Redesigning an antibody against a Thermotoga DUF234 protein

The target is a DUF234 domain-containing protein from Thermotoga, and the sequence here may be just one domain of it.

Target: MYVCKHCGSAMNKDVEIDIVGIKGNTLYVGECKWSNKKIDVRVLDRLRSKVPYLLKDLQVDNLSVVYYLFSRSGFDGLKETEEVKLVELKDLFR

The binder is an antibody Fv, numbered sequentially along each chain.

Starting design: VH: EVQLQQSGPELEKPGASVKISCKASGYTFTYYPMNWVKQSNGKSLEWIGNIYPDDGKTSYNQKFKGRATLTVDKSSSTAYMQLKSLTSEDSAVYYCARDSVVSWALKYWGQGTTLTVSS VL: DIQMTQSPASLSASVGETVTITCRASKNIYMFVAWYQQKQGKSPQLLVYNAFKLAEGVPSRFSGSGSGTQFSLKINSLQPEDFGSYYCQHSILAPLTFGGGTKLEIK

The target site centres on a helical stretch from Val41 to Lys56, bordered by loops and strands carrying Asp61, Tyr67, Gly77, Glu83 and Val84. Every structure and binding verdict below comes from computation, not experiment. Each trial modifies the running best and is compared with it.

Trial 1. Heavy-chain Tyr52Leu and Trp104Arg together are predicted to impair binding severely. Both original rings touch and hydrogen-bond to target Asp45, and Trp104 also lies against target Arg48 and Ser49. The model cannot place the variant reliably, and neither substitution can be blamed alone.

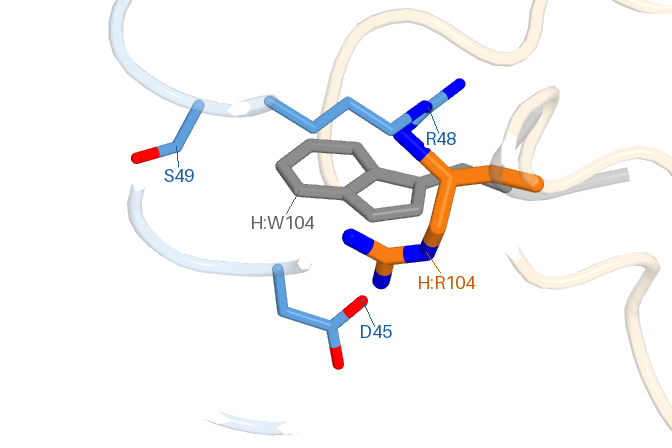
Heavy-chain Trp104Arg by target Asp45, Arg48 and Ser49, with the old side chain gray, the new one orange and the target's residues blue. In every panel, a dashed line is a polar contact in that particular model; only those that persist from model to model count as bonds in the text.

Trial 2. Heavy-chain Asp54Ala comes out ahead in the prediction. The aspartate in CDR-H2 forms a salt bridge with target Arg42 but sits close to target Asp40. Alanine makes no steady contact, so relief from like-charge repulsion may outweigh the lost bridge. This becomes the running best.

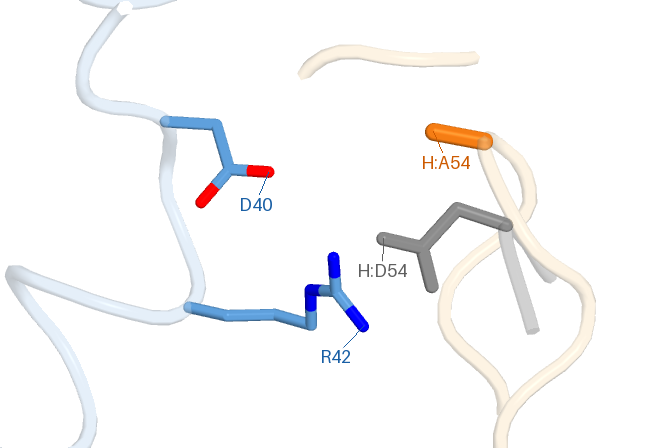
Heavy-chain Asp54Ala beside target Asp40 and Arg42.

Trial 3. With heavy-chain Trp104Arg and light-chain Phe52His, the modelled interface improves. Arginine in CDR-H3 turns the hydrogen bond to target Asp45 into a salt bridge and hydrogen-bonds to target Ser49, while lying against the similarly charged target Arg48. Light-chain position 52 only grazes target Asn62 either way. The salt bridge is a plausible cause, though untested alone. Both substitutions are carried forward.

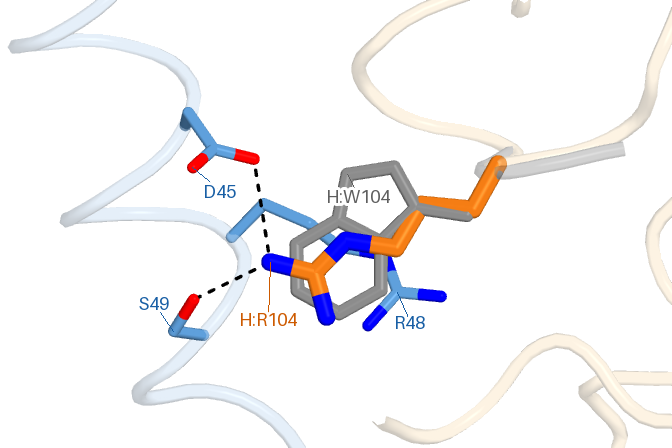
Heavy-chain Trp104Arg among target Asp45, Arg48 and Ser49.

Trial 4. Heavy-chain Tyr31Arg plus Arg104Tyr is far less likely to bind, by the model. The pair removes a ring resting on target Gly77 and the positive charge paired with target Asp45. No dependable pose emerges to show which matters more.

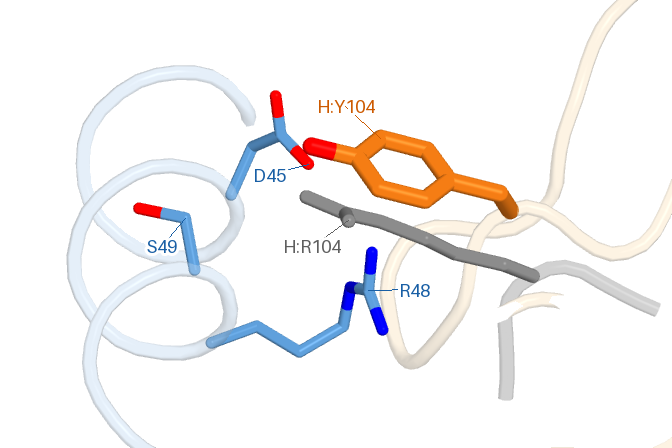
Heavy-chain Arg104Tyr near target Asp45, Arg48 and Ser49.

Trial 5. Light-chain Met31Gln with Ile92Trp underperforms in silico. Glutamine hydrogen-bonds to the backbone of target Leu63, giving up methionine's contact with target Leu55 and its backbone bond to target Asp61. Tryptophan spreads over target Pro52, Leu55 and Lys56, but loses isoleucine's backbone hydrogen bond to target Arg48. The new contacts apparently do not repay the losses.

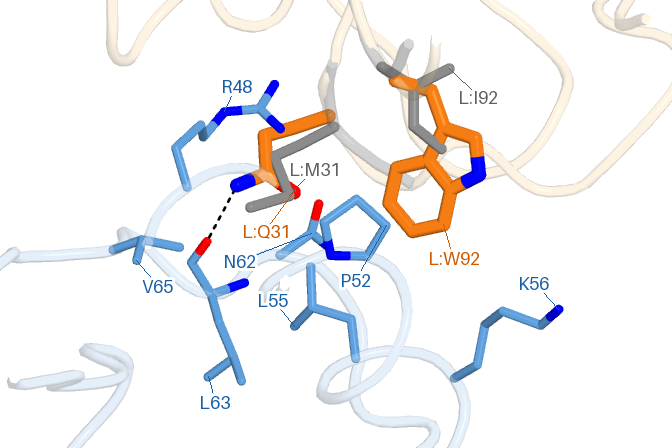
Light-chain Met31Gln and Ile92Trp with target Arg48, Pro52, Leu55, Lys56 and Leu63.

Trial 6. Light-chain Tyr30Gly makes the modelled interface deteriorate sharply. This CDR-L1 ring covers target Leu55, Lys56 and Asp61. Glycine removes that surface and may loosen the loop, and the model finds no convincing placement.

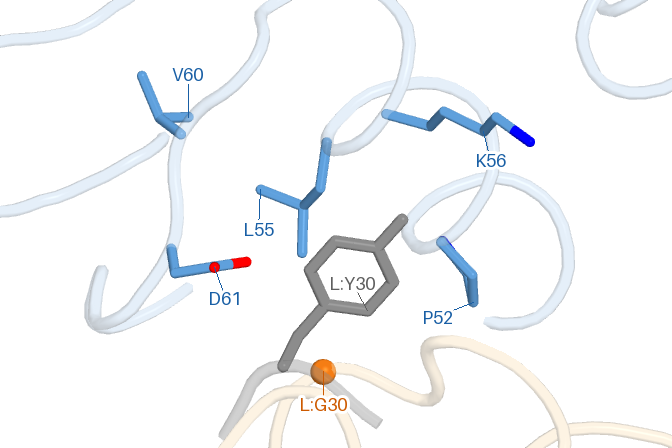
Light-chain Tyr30Gly facing target Leu55, Lys56 and Asp61.

Trial 7. Light-chain Tyr30Gly combined with Tyr49Phe falls far behind in the prediction. Phenylalanine lacks the hydroxyl with which framework Tyr49 hydrogen-bonds to target Glu83. The pose is again uncertain, but Tyr30Gly does that alone, so the hydroxyl's worth remains unknown.

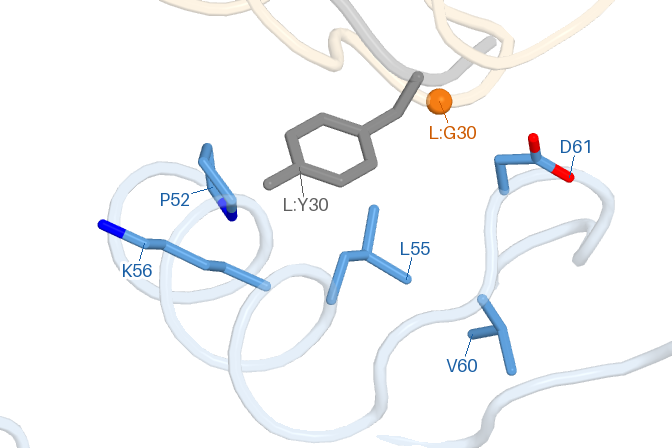
Light-chain Tyr30Gly next to target Leu55, Lys56 and Asp61.

Trial 8. Heavy-chain Tyr32Asn and light-chain Lys53Arg leave the design less likely to bind, by the model. Heavy-chain position 32 has no steady target contact in either form. Arginine in CDR-L2 bridges to target Glu82 as well as lysine's partner Glu83, while heavy-chain Arg104 loses its bond to target Ser49. An extra salt bridge does not guarantee a gain.

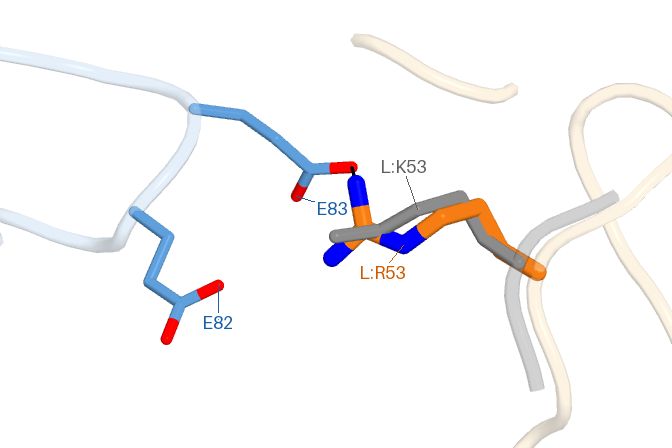
Light-chain Lys53Arg with target Glu82 and Glu83.

Trial 9. Light-chain Tyr30Ser is predicted to impair binding. Serine only brushes target Leu55 and Asp61, and neighbouring light-chain Met31 loses its backbone bond to Asp61. The setback is milder than with glycine, but a small hydroxyl side chain seems a poor replacement for the ring.

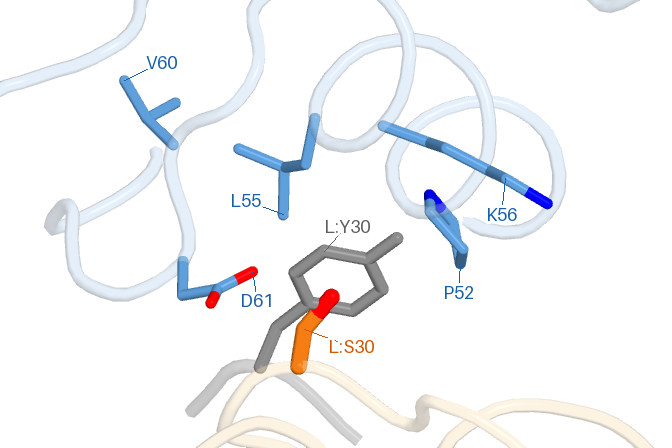
Light-chain Tyr30Ser opposite target Leu55, Lys56 and Asp61.

Trial 10. Heavy-chain Tyr31Asp comes out behind in the prediction. Aspartate in CDR-H1 still touches target Gly77, though heavy-chain Arg104 loses its bond to target Ser49. The smaller surface, or a negative charge near target Asp76, could be responsible.

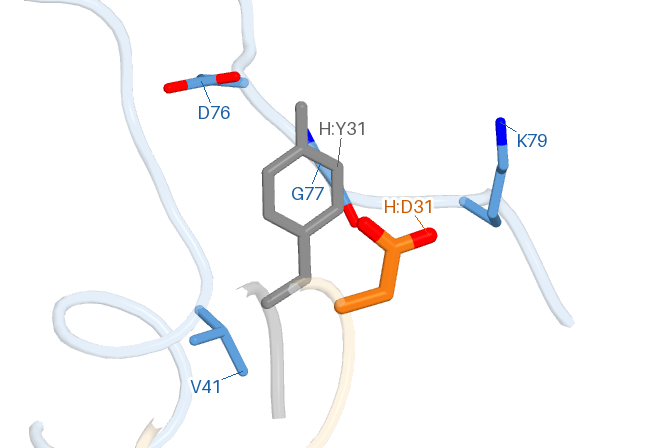
Heavy-chain Tyr31Asp near target Asp76 and Gly77.

Trial 11. Under heavy-chain Arg104Tyr and light-chain Asn28Phe, the modelled interface deteriorates. Tyrosine keeps contact with target Arg48 but offers Asp45 a hydrogen bond in place of a salt bridge, and drops the bond to Ser49. Light-chain position 28 hardly reaches target Asp61 before or after. The lost charge is a reasonable suspect, though not isolated.

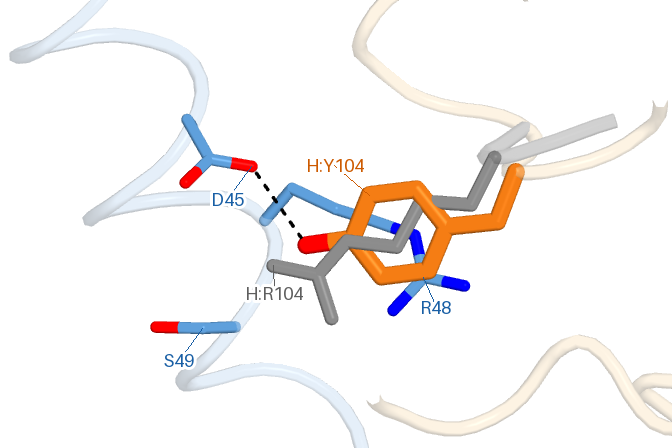
Heavy-chain Arg104Tyr beside target Asp45, Arg48 and Ser49.

Trial 12. Light-chain Asn28Met leaves predicted binding about the same. Both side chains merely skim target Asp61, which suggests a tolerant position at the rim. The running best keeps asparagine.

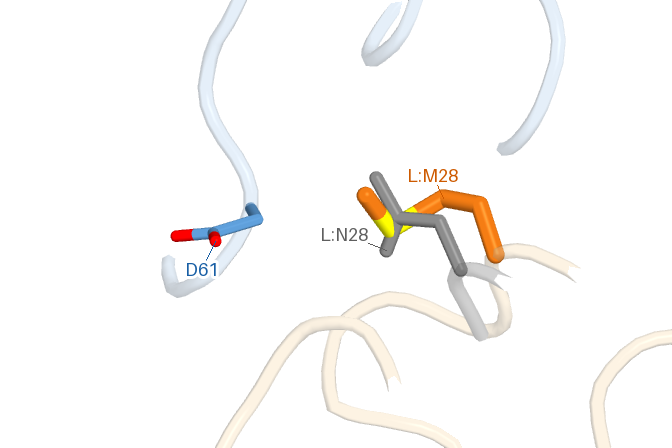
Light-chain Asn28Met and target Asp61.

Trial 13. Heavy-chain Val102Ile with light-chain Tyr30Arg underperforms badly in silico. The antibody adopts a different pose. Valine in CDR-H3 nestles against target Leu44, Tyr67 and Val84, with a backbone hydrogen bond to Arg48, whereas isoleucine touches only Arg48. Arginine leaves tyrosine's patch for target Asn25 and the backbone of Asn62. Either substitution could drive the shift.

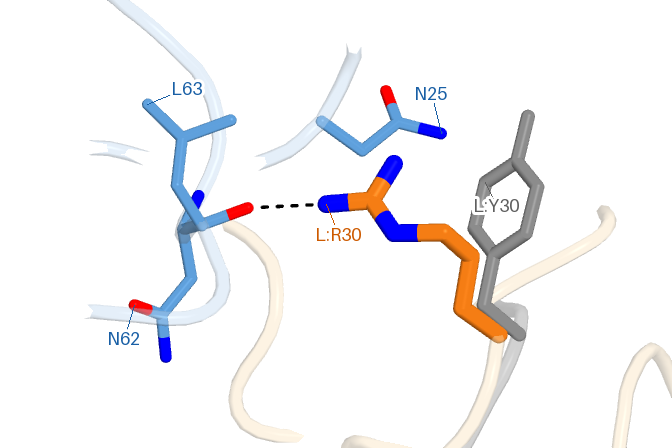
Light-chain Tyr30Arg near target Asn25, Asn62 and Leu63, with the old binder laid onto the new pose.

Trial 14. Heavy-chain Val101Lys and Val102Leu make binding much less likely, by the model, and no trustworthy pose remains. Val101 lies against target Val41, Leu44 and Asp45, beside the nonpolar patch occupied by Val102. Lysine may bury a charge here and leucine may crowd the space, but the effects cannot be separated.

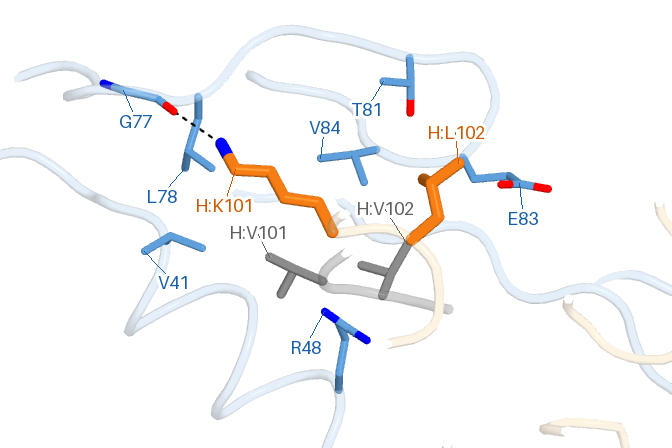
Heavy-chain Val101Lys and Val102Leu with target Val41, Arg48, Glu83 and Val84.

Trial 15. Light-chain Ser91Asn is predicted to impair binding. Asparagine in CDR-L3 keeps the backbone hydrogen bond to target Arg48 and adds a side-chain bond. However, heavy-chain Arg104 loses its bond to target Ser49, and light-chain Met31 its bond to target Asp61. The larger residue may nudge its neighbours out of place.

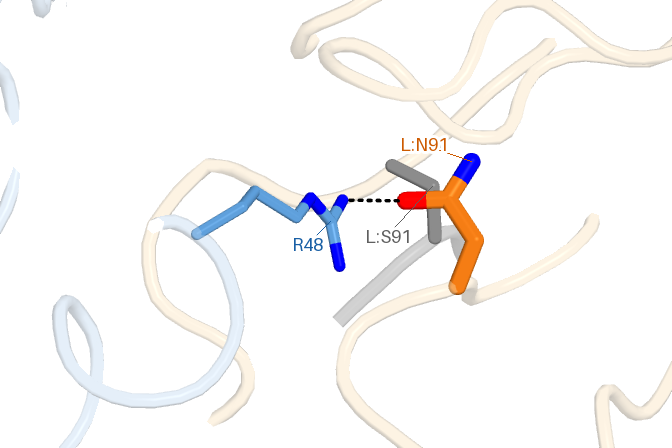
Light-chain Ser91Asn at target Arg48.

Trial 16. Heavy-chain Tyr52Leu with light-chain Met31Leu outperforms the running best in silico. Heavy-chain Leu52 gives up the hydrogen bond to target Asp45 and rests against Val41 and Arg42. Light-chain Leu31 trades target Leu55 and Asp61 for Asn62, while light-chain Tyr30 gains target Val60 and loses Lys56. Salt bridges to target Arg42 and Glu83 disappear, so better nonpolar fit may explain the gain, though neither substitution is isolated. Both are kept. Leu52 and Arg104, the heavy-chain pair from trial 1, now coexist, so context apparently matters.

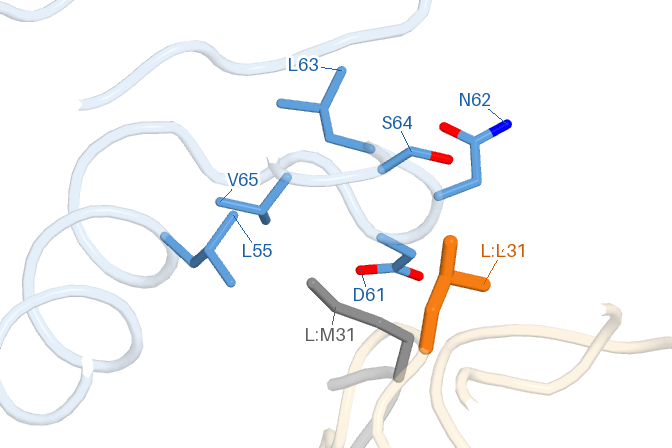
Light-chain Met31Leu among target Leu55, Asp61 and Asn62.

Trial 17. Heavy-chain Pro33Leu and light-chain Tyr30His are predicted to impair binding greatly. Proline has no steady target contact but may shape CDR-H1. Histidine offers a smaller, more polar ring where tyrosine covers target Leu55, Val60 and Asp61. With no reliable pose, the cause stays open.

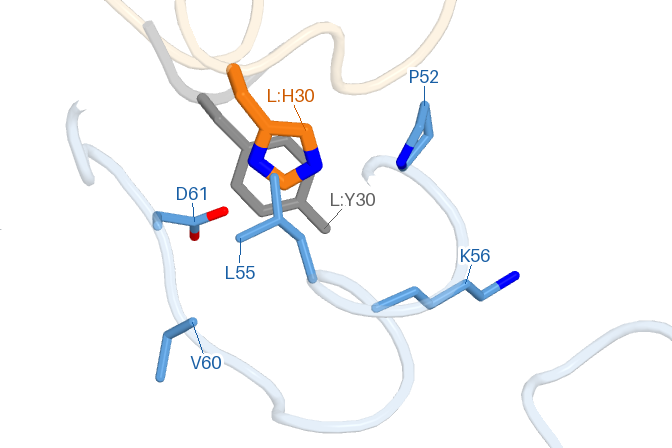
Light-chain Tyr30His facing target Leu55, Val60 and Asp61.

Trial 18. Light-chain Tyr49Leu plus Ile92Gly comes out far behind in the prediction, without a settled pose. Tyr49 now only grazes target Glu83, whereas Ile92 touches target Pro52 and hydrogen-bonds to Arg48 through its backbone. Glycine may undermine both contacts, although leucine could also disturb the framework.

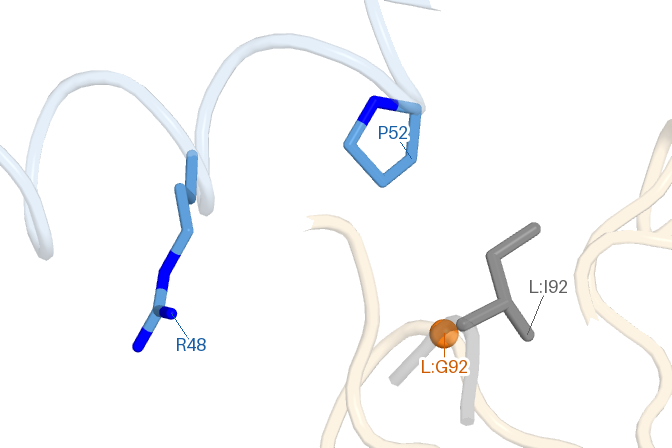
Light-chain Ile92Gly by target Arg48 and Pro52.

The overall best is the design from trial 16, carrying heavy-chain Tyr52Leu, Asp54Ala and Trp104Arg with light-chain Met31Leu and Phe52His. It comes out far ahead of the start in the prediction, with a confidently modelled interface.

Final design: VH: EVQLQQSGPELEKPGASVKISCKASGYTFTYYPMNWVKQSNGKSLEWIGNILPADGKTSYNQKFKGRATLTVDKSSSTAYMQLKSLTSEDSAVYYCARDSVVSRALKYWGQGTTLTVSS VL: DIQMTQSPASLSASVGETVTITCRASKNIYLFVAWYQQKQGKSPQLLVYNAHKLAEGVPSRFSGSGSGTQFSLKINSLQPEDFGSYYCQHSILAPLTFGGGTKLEIK

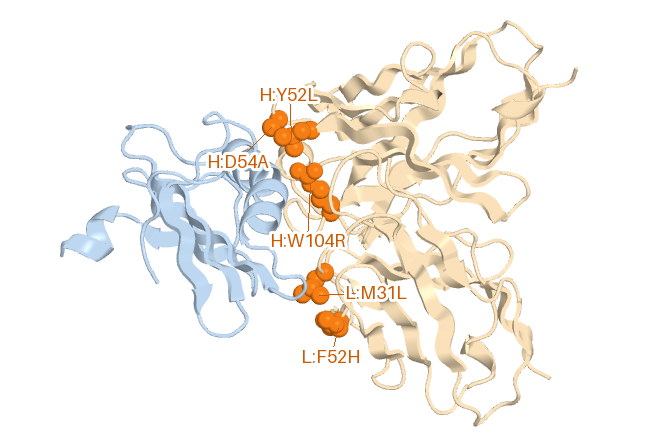
The whole final complex, with the target pale blue, the binder pale orange and side chains that differ from the start as orange spheres.

For this target, the predictions favor compact valines at heavy-chain 101 and 102, against target Val41, Leu44, Tyr67 and Val84, and arginine at heavy-chain 104 opposite target Asp45. Near target Arg42 they favor an uncharged heavy-chain 54 and accept leucine at heavy-chain 52. They also prefer tyrosine to aspartate at heavy-chain 31, beside target Asp76 and Gly77.

On the light chain, they favor tyrosine at 30 over target Leu55, Val60 and Asp61, with leucine accepted at 31. Ser91 and Ile92 hold target Arg48 through their backbones, and the isoleucine also covers target Pro52. Several of these preferences rest on paired substitutions and remain tentative. The predictions argue against an acid near target Asp40, shrinking light-chain Tyr30, enlarging the CDR-H3 valines, and adding a polar contact at the expense of those around it.